# Side-chain choices in a minibinder for leucine--tRNA ligase

The target was leucine--tRNA ligase from Bacillota, possibly a single domain of it.

Target sequence: MFIDDDDKLRDHITTVNDHKLDKIYNETVKKVTDDYEGLRFNTAISQMMIFINEAYKAENLPVEYVEGFIKLLNPIAPHMTEELWSYLHKDESVTYAAWPTFDESALVEDEIEIVLQVNGKVRGRLTIPADADRDKMTELALADEAVQKQLDGGQPKKVIAVPGKLVNVVL

Starting minibinder: DKKIVVLLAIALADAAITRRLLQAAEKGGDDSFESFSSKQRRLYRRFYREFRRFEKTGDPEKIYKIIQEVALQ

This is the structural model for those sequences.
Amino acid sequence: MFIDDDDKLRDHITTVNDHKLDKIYNETVKKVTDDYEGLRFNTAISQMMIFINEAYKAENLPVEYVEGFIKLLNPIAPHMTEELWSYLHKDESVTYAAWPTFDESALVEDEIEIVLQVNGKVRGRLTIPADADRDKMTELALADEAVQKQLDGGQPKKVIAVPGKLVNVVL
Amino acid sequence: DKKIVVLLAIALADAAITRRLLQAAEKGGDDSFESFSSKQRRLYRRFYREFRRFEKTGDPEKIYKIIQEVALQ
């Protein structure tokens, strides 16, 4: 009824998982499950909307995440989720499907954003590996165009790297 | 096209509205649509109107913007 053109499914929903939604999906399963157990339905709905927004923006939406999300939504939207479940050619009611599990290892960040400062003033932000040590942070910060512009060909007096947070380049 | 993800978003927005009605009833309030503020009533009426349009056209543009407003209340 709501979906009558298979070409639309091929544009976005994939059987191949590019893993770009892994963290938000697993966070959503965990958070919604916890919220339902605590009868915190408003925060569960908010979390599910966060997932939906990421799924809407994503180039690829793994079908396994669509199925898991339908299960999370089913207790508060039983009619529409049963209809969508049947559209995915499922032979059984979503009510009988196993509740989704989450992978705790997917909840860790591979990269982090740090702040770049020159003489204590914010000049930019940089995305770096989460496990970057101070030497790596310093190297990446000094390679940044905004930082190099402030150096104007000079050398810093010192570089202060705070792991996971910032690099301050002192002129 | 992103028809499935829009339908999931619609289902979530409808569930949010239903939950808010049930919360009003639990506090001894009226569980009718009239228990909402005038601002909420305008938004929710717009949501259901655009949902019916989406069912006919498949065009997600207007409904998706309204879903954001509904879900964030």

Every structure and outcome below was computed, and none comes from a binding experiment.

## Step 1: Y64M and L72F

Both mutations lay in the binder's third helix. Tyr64 rested against target Ile52 and Tyr56 and hydrogen-bonded to Asn53, while Leu72 had no lasting contact.

The variant ranked better and became the parent sequence. Met64 kept only Tyr56, but Phe72 reached target Ser46, Met49 and Ile50. The ring's new nonpolar contact probably outweighed the lost hydrogen bond, though neither mutation was tested alone.

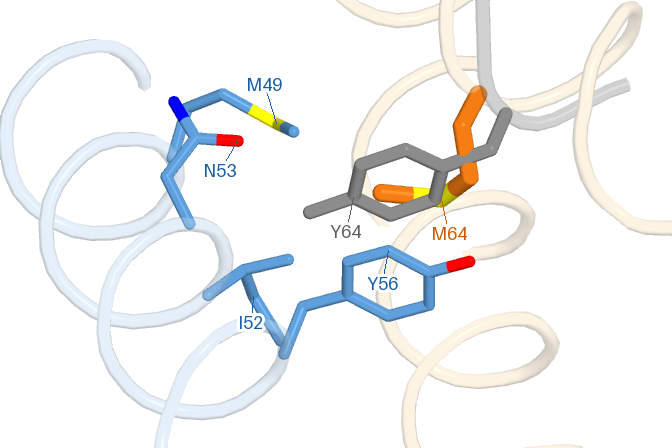
Y64M near target Met49, Ile52, Asn53 and Tyr56, with the old side chain gray, the new one orange and target residues blue. Throughout, dashed lines are the polar contacts of just the one model drawn; the description keeps to bonds found in a majority of the models.

## Step 2: L12F and M64Q

Binder Leu12, in the first helix, sat among target Ile45, Met48, Met49 and Leu73. Binder Met64 leaned on target Tyr56.

Computed binding went down sharply, and the pair was dropped. No reliable placement of the binder emerged. Phenylalanine may have crowded a site suited to leucine, and polar glutamine may have been a poorer partner for the tyrosine ring.

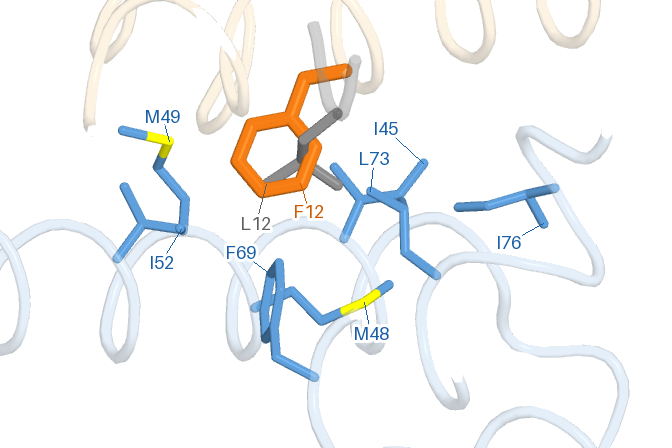
L12F, overlaid on the earlier pose, among target Ile45, Met48, Met49, Ile52 and Leu73.

## Step 3: K2M and L8W

Lys2, in the binder's opening loop, lay against target His12 and Tyr56 and hydrogen-bonded to the Tyr56 backbone. Binder Leu8, in the first helix, touched target Ile52, Phe69 and Leu84.

The result was a large predicted loss, so the parent sequence stayed. The bound arrangement was too uncertain to interpret. Tryptophan's bulk was a plausible cause, as was methionine's inability to donate a side-chain hydrogen bond.

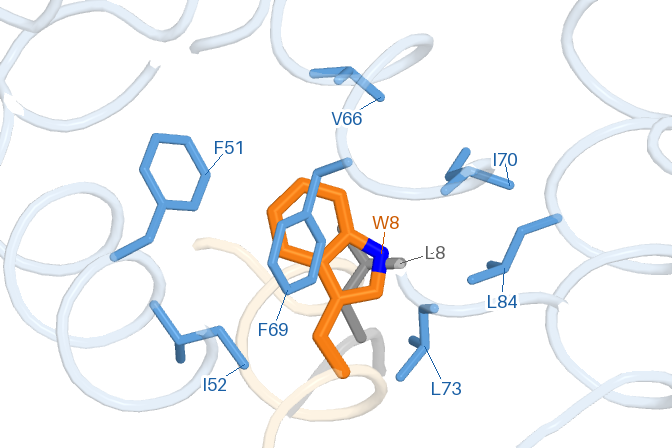
L8W among target Phe51, Ile52, Phe69, Ile70 and Leu84.

## Step 4: L7M and L8K

These neighbors in the binder's first helix both contacted target Leu84, and Leu8 also met Ile52 and Phe69.

This variant ranked far worse and was discarded. It had no dependable binding position. Leucine to methionine preserves nonpolar character, so the likelier problem was Lys8, whose charge would be costly to bury among hydrophobic side chains.

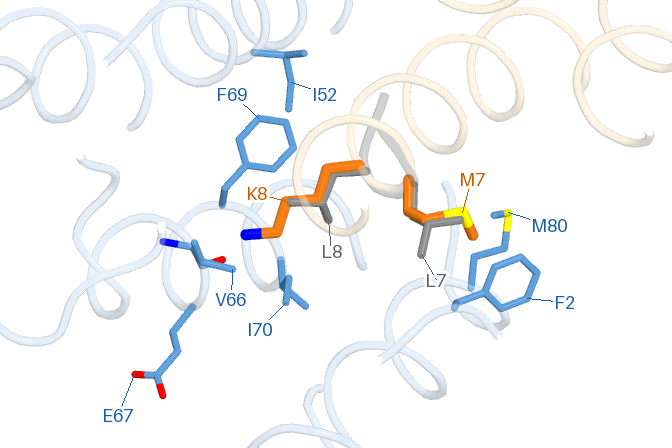
L8K and L7M, overlaid on the earlier pose, near target Phe2, Ile52, Phe69 and Met80.

## Step 5: K3Y and F51P

Binder Lys3, at the start of the first helix, made a backbone hydrogen bond with target Asp11. Binder Phe51, in the second helix, rested on target Phe2.

The pair gave a much poorer predicted binder and was set aside. Tyr3 lay against target Lys8 and Leu9, and Pro51 touched Met1. The binder's third helix also rearranged its contacts, losing the bond from Gln68 to target Asn53. Proline interrupts helical hydrogen bonding and may have distorted the fold, although Tyr3 could have contributed.

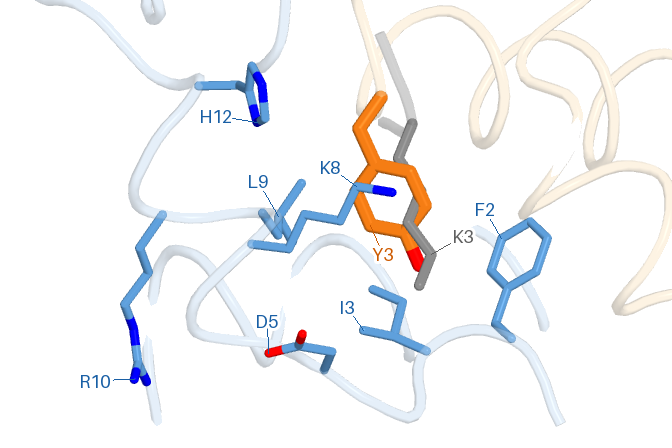
K3Y near target Phe2, Ile3, Lys8, Leu9 and Arg10.

## Step 6: K2H and L8M

Binder Lys2 still touched target His12 and Tyr56, bonding to the latter's backbone. Binder Leu8 still met target Ile52, Phe69 and Leu84.

Computed binding went up, and both mutations entered the parent sequence. His2 preserved the lysine's contacts and added a hydrogen bond to the backbone of target Ala58. Met8 retained only Phe69, while binder Asp14 came against target Met80. The added bond or methionine's flexibility might have helped, but the contacts did not settle which.

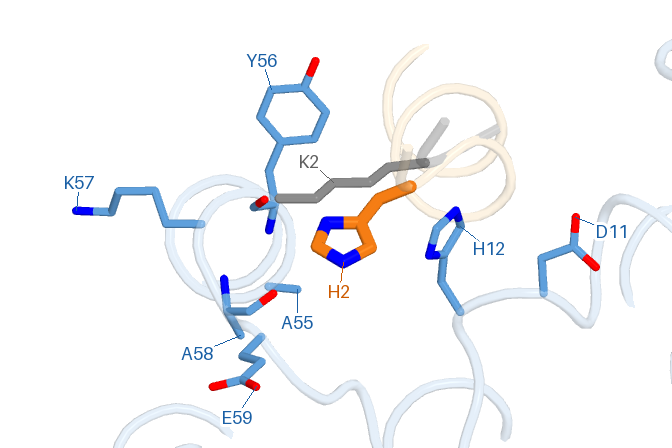
K2H beside target His12, Tyr56, Lys57 and Ala58.

## Step 7: R20H and Q68K

Binder Arg20, in the first helix, hydrogen-bonded to target Asn42. Binder Gln68, in the third, did the same with target Asn53.

The variant was expected to be a weaker binder and was not kept. His20 had no consistent partner, and Lys68 only grazed target Met49 and Asn53. The missing hydrogen bonds were the likely cost: histidine lacks arginine's reach, and lysine cannot both donate and accept as glutamine does.

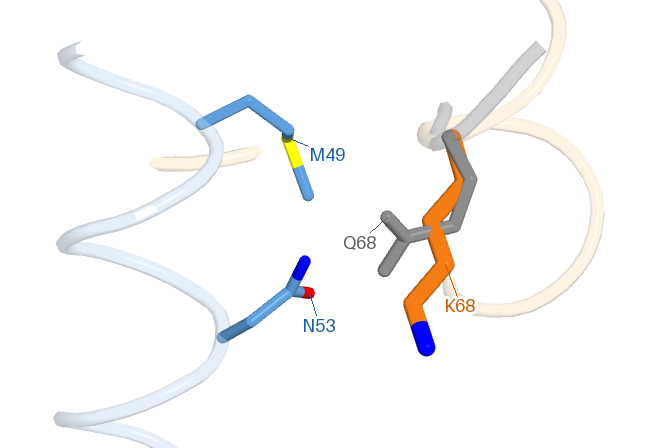
Q68K beside target Met49 and Asn53.

## Step 8: I4F and P60E

Binder Ile4, in the first helix, touched target Leu9 and Ile13. Binder Pro60, in the third, just brushed target Tyr56.

A predicted gain made this the new parent sequence. Phe4 kept the old contacts and extended to target Val66, Ile70, Leu84 and Tyr87, with a backbone hydrogen bond to Asp11. Glu60 hydrogen-bonded to Tyr56. The ring seemed to fill hydrophobic space that isoleucine had left open, though the glutamate may have shared the credit.

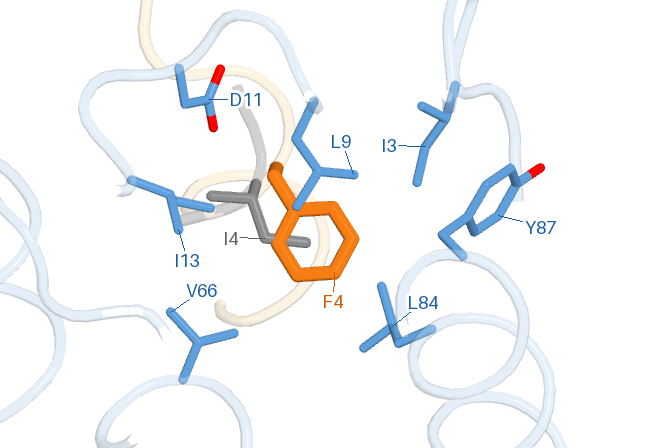
I4F among target Leu9, Asp11, Ile13, Val66, Leu84 and Tyr87.

## Step 9: K3A and K56R

Binder Lys3 now formed a salt bridge with target Asp4 and a backbone hydrogen bond with Asp11. Binder Lys56, in the second helix, had no regular target contact.

The variant ranked far worse, leaving the parent sequence unchanged. Its docking could not be trusted. Since Arg56 conserved a charge away from the interface, suspicion fell on Ala3, which removed a long polar side chain beside an acidic target loop.

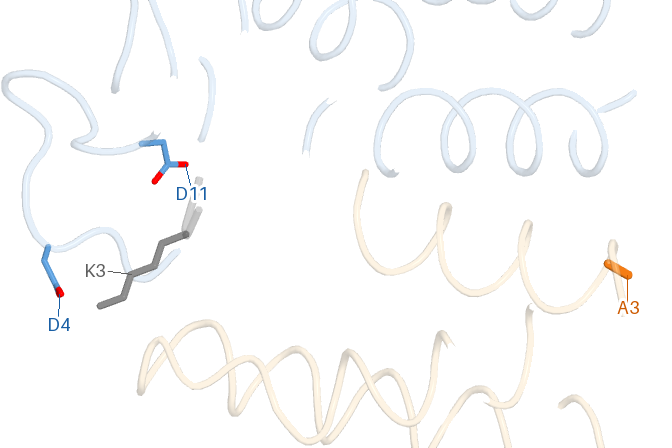
K3A, overlaid on the earlier pose, near target Asp4 and Asp11.

## Step 10: D14Y and R19Y

In the binder's first helix, Asp14 lay against target Met80, and Arg19 against target Phe41 and Ile76.

Computed binding was essentially unchanged, and the parent sequence was retained. Tyr14 still met Met80, while Tyr19 kept Phe41 and exchanged Ile76 for Asn42. The rings apparently replaced existing contact without adding much.

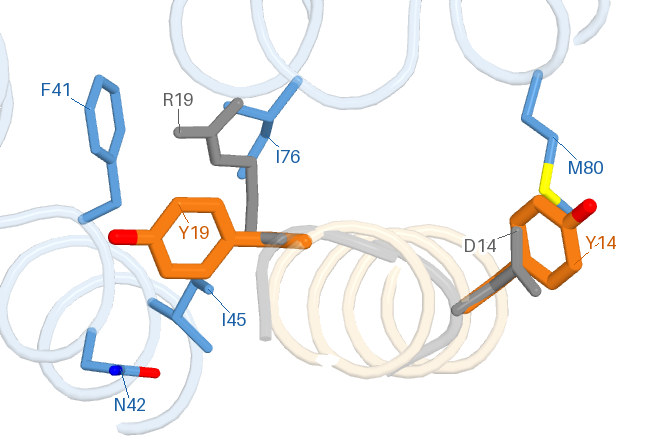
R19Y and D14Y near target Phe41, Asn42, Ile45, Ile76 and Met80.

## Step 11: K3Y and V6I

Binder Lys3 engaged target Asp4 and Asp11, and Val6, a turn along the helix, touched target Tyr56.

A large predicted loss ruled out the pair. Ile6 stayed on Tyr56, but Tyr3 gave up both aspartates and scarcely reached target Lys8. Binder Ala9 and Leu12 lost target Ile52, and Arg20 lost target Asn42, suggesting a shifted helix. Tyr3 had also appeared in step 5, making it the stronger suspect.

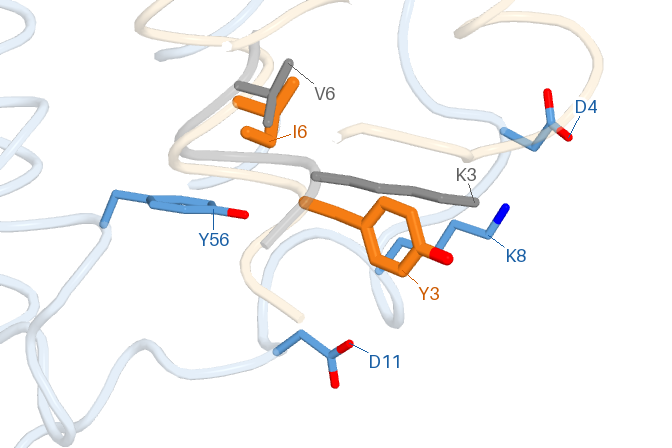
K3Y and V6I near target Asp4, Lys8, Asp11 and Tyr56.

## Step 12: L12I and F72V

Binder Leu12 nestled among target Ile45, Met48, Met49, Ile52 and Leu73. Binder Phe72 covered target Ser46, Met49 and Ile50.

This was a poorer predicted binder, and it went no further. Ile12 traded Ile45 for Phe69, while Val72 lost steady contact altogether. Valine, like the original leucine, seemed unable to reach the patch that phenylalanine covered. Isoleucine's different branching may have added to the cost.

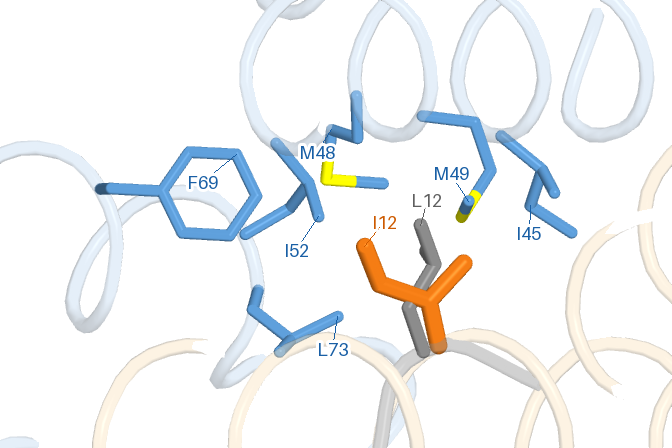
L12I among target Ile45, Met48, Met49, Ile52, Phe69 and Leu73.

## Step 13: K3H and V5I

Binder Lys3 paired with target Asp4 and bonded through the backbone to Asp11. Binder Val5 also had a backbone bond to Asp11 and touched target Tyr56.

The variant ranked about level with the parent sequence, which was kept. His3 had no persistent contact, whereas Ile5 spread across target His12, Ala55, Tyr56 and Leu61. Either the extra packing offset the lost salt bridge, or that bridge mattered little. Its loss alone therefore seemed insufficient to explain the Ala3 and Tyr3 results.

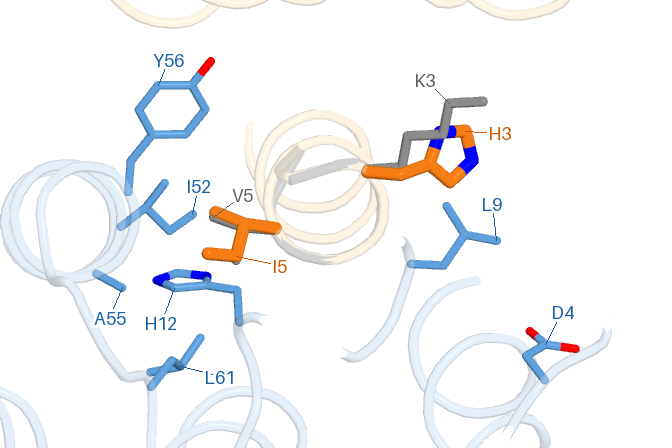
V5I and K3H near target Asp4, His12, Ala55, Tyr56 and Leu61.

## Step 14: H2K and R19Y

Binder His2 touched target His12 and Tyr56 and bonded to the Tyr56 backbone. Binder Arg19 rested on target Phe41 and Ile76.

There was no appreciable predicted change, and neither mutation was adopted. Lys2 reproduced the histidine's contacts, and Tyr19 again met Phe41 and Asn42. Histidine and lysine looked interchangeable here, hinting that Met8 mattered more in step 6.

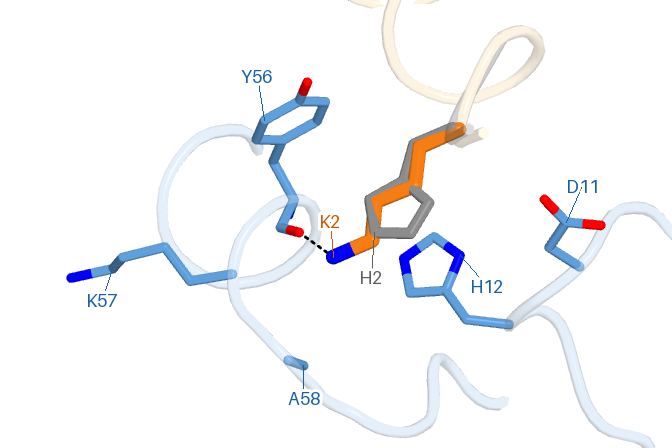
H2K beside target Asp11, His12, Tyr56, Lys57 and Ala58.

## Step 15: F4A and D14S

Binder Phe4 occupied the pocket lined by target Leu9, Ile13, Val66, Ile70, Leu84 and Tyr87. Binder Asp14 touched target Met80.

Computed binding fell steeply, and the variant was rejected. Ser14 still met Met80, but Ala4 reached only Leu9 and Ile13. Emptying the pocket was the probable cause, consistent with the gain when phenylalanine arrived in step 8.

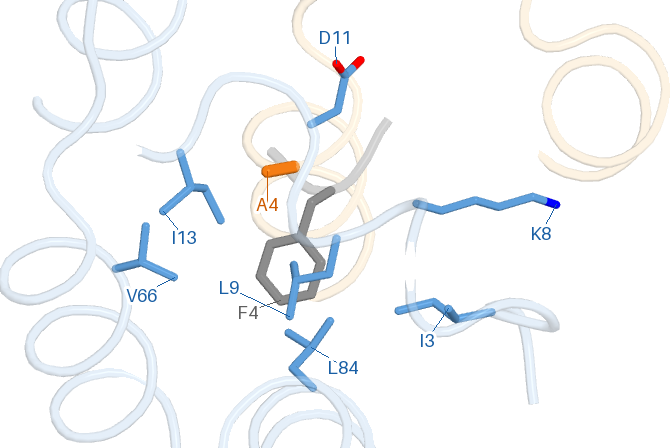
F4A among target Leu9, Asp11, Ile13, Val66 and Leu84.

## Step 16: E55R and E60K

Both mutations reversed a charge on the binder. Glu55, in the second helix, lay against target Phe2, and Glu60 hydrogen-bonded to target Tyr56.

The pair ranked worse and was not carried forward. Arg55 lost regular contact, and Lys60 only skimmed Tyr56. Lysine cannot accept a hydrogen bond from a tyrosine hydroxyl, which may explain part of the loss. Binder Arg20 also let go of target Asn42.

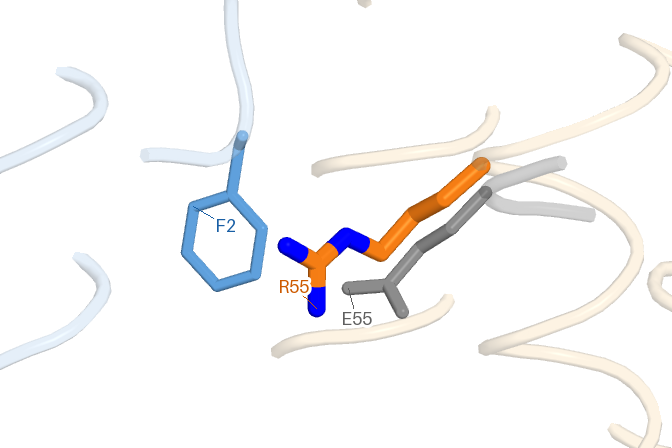
E55R beside target Phe2.

## Step 17: A16E and R19I

In the binder's first helix, Ala16 faced target Ile45, and Arg19 touched target Phe41 and Ile76.

The variant was expected to bind more weakly, so the parent sequence stood. Both new residues kept their predecessors' partners, but binder Ala9 and Leu12 lost target Ile52, and Asp14 lost target Met80. A larger, charged glutamate against nonpolar Ile45 may have nudged the helix, though a cost from Ile19 could not be excluded.

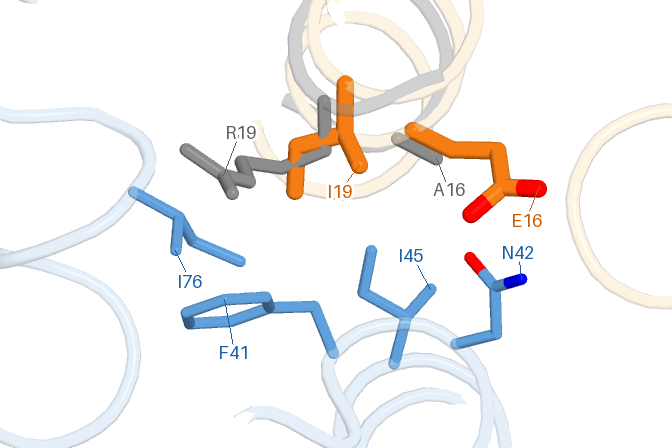
R19I and A16E near target Phe41, Asn42, Ile45 and Ile76.

## Step 18: H2M and M8W

Binder His2 touched target His12 and bonded to the Tyr56 backbone, while binder Met8 rested on target Phe69.

The outcome was a large predicted loss, and the pair was discarded. Met2 lost those contacts and only grazed target Arg10. Trp8 met target Phe51, Ile52, Leu61, Val66, Phe69 and Ile70, so broader contact did not ensure a better design. Crowding and the lost hydrogen bond were both plausible causes, because these substitutions appeared together here and in step 3.

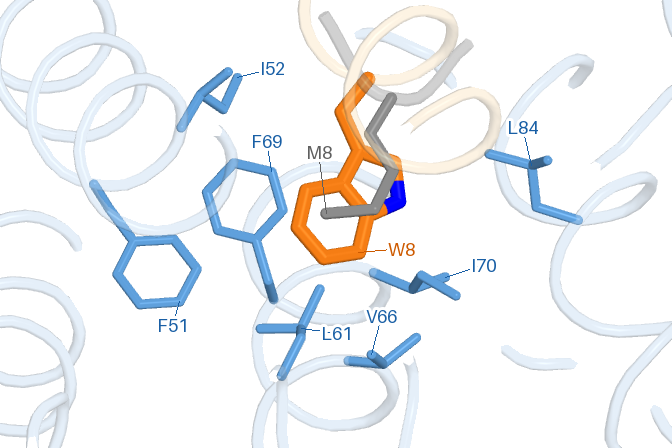
M8W among target Phe51, Ile52, Leu61, Val66, Phe69 and Ile70.

## The resulting design

The best design came from step 8 and carried K2H, I4F, L8M, P60E, Y64M and L72F. It ranked far better than the start, with a confidently predicted interface.

Final minibinder: DHKFVVLMAIALADAAITRRLLQAAEKGGDDSFESFSSKQRRLYRRFYREFRRFEKTGDEEKIMKIIQEVAFQ

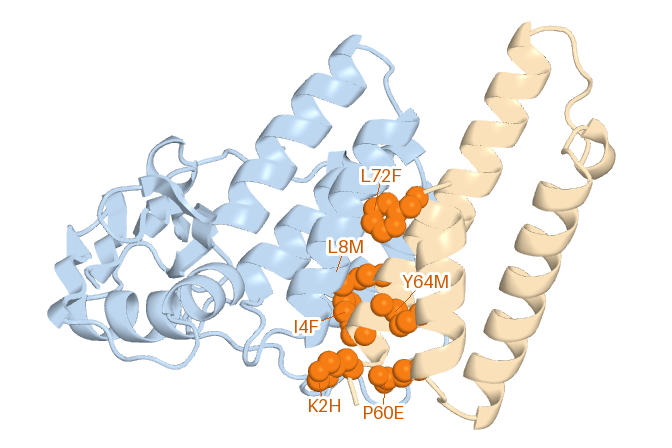
The final complex, with the target pale blue, the binder pale orange and side chains that differ from the start as orange spheres.

## What this target wants from a binder

The predictions favored a first helix with well-fitted nonpolar side chains: phenylalanine at binder position 4 reaching toward target Val66, Leu84 and Tyr87, methionine at 8 against Phe69, leucine at 12 beside Met48 and Met49, and alanine at 16 facing Ile45. In the third helix, they favored phenylalanine at 72 over target Met49 and Ile50.

Around this core, the favored polar residues were histidine or lysine at binder position 2 for the target's Tyr56 backbone, Arg20 for target Asn42, Glu60 for target Tyr56 and Gln68 for target Asn53. Lysine was the safest choice at position 3, with histidine tolerated alongside Ile5. Positions 14 and 19 accepted tyrosine without benefit.

The predictions argued against small side chains at binder positions 4 and 72, large rings at 8 and 12, charges at 8 and 16, and charge reversal at 55 and 60. Methionine at 2, alanine or tyrosine at 3, and proline within the second helix also appeared only in poorer designs. Because mutations came in pairs, each of these individual preferences remains an inference.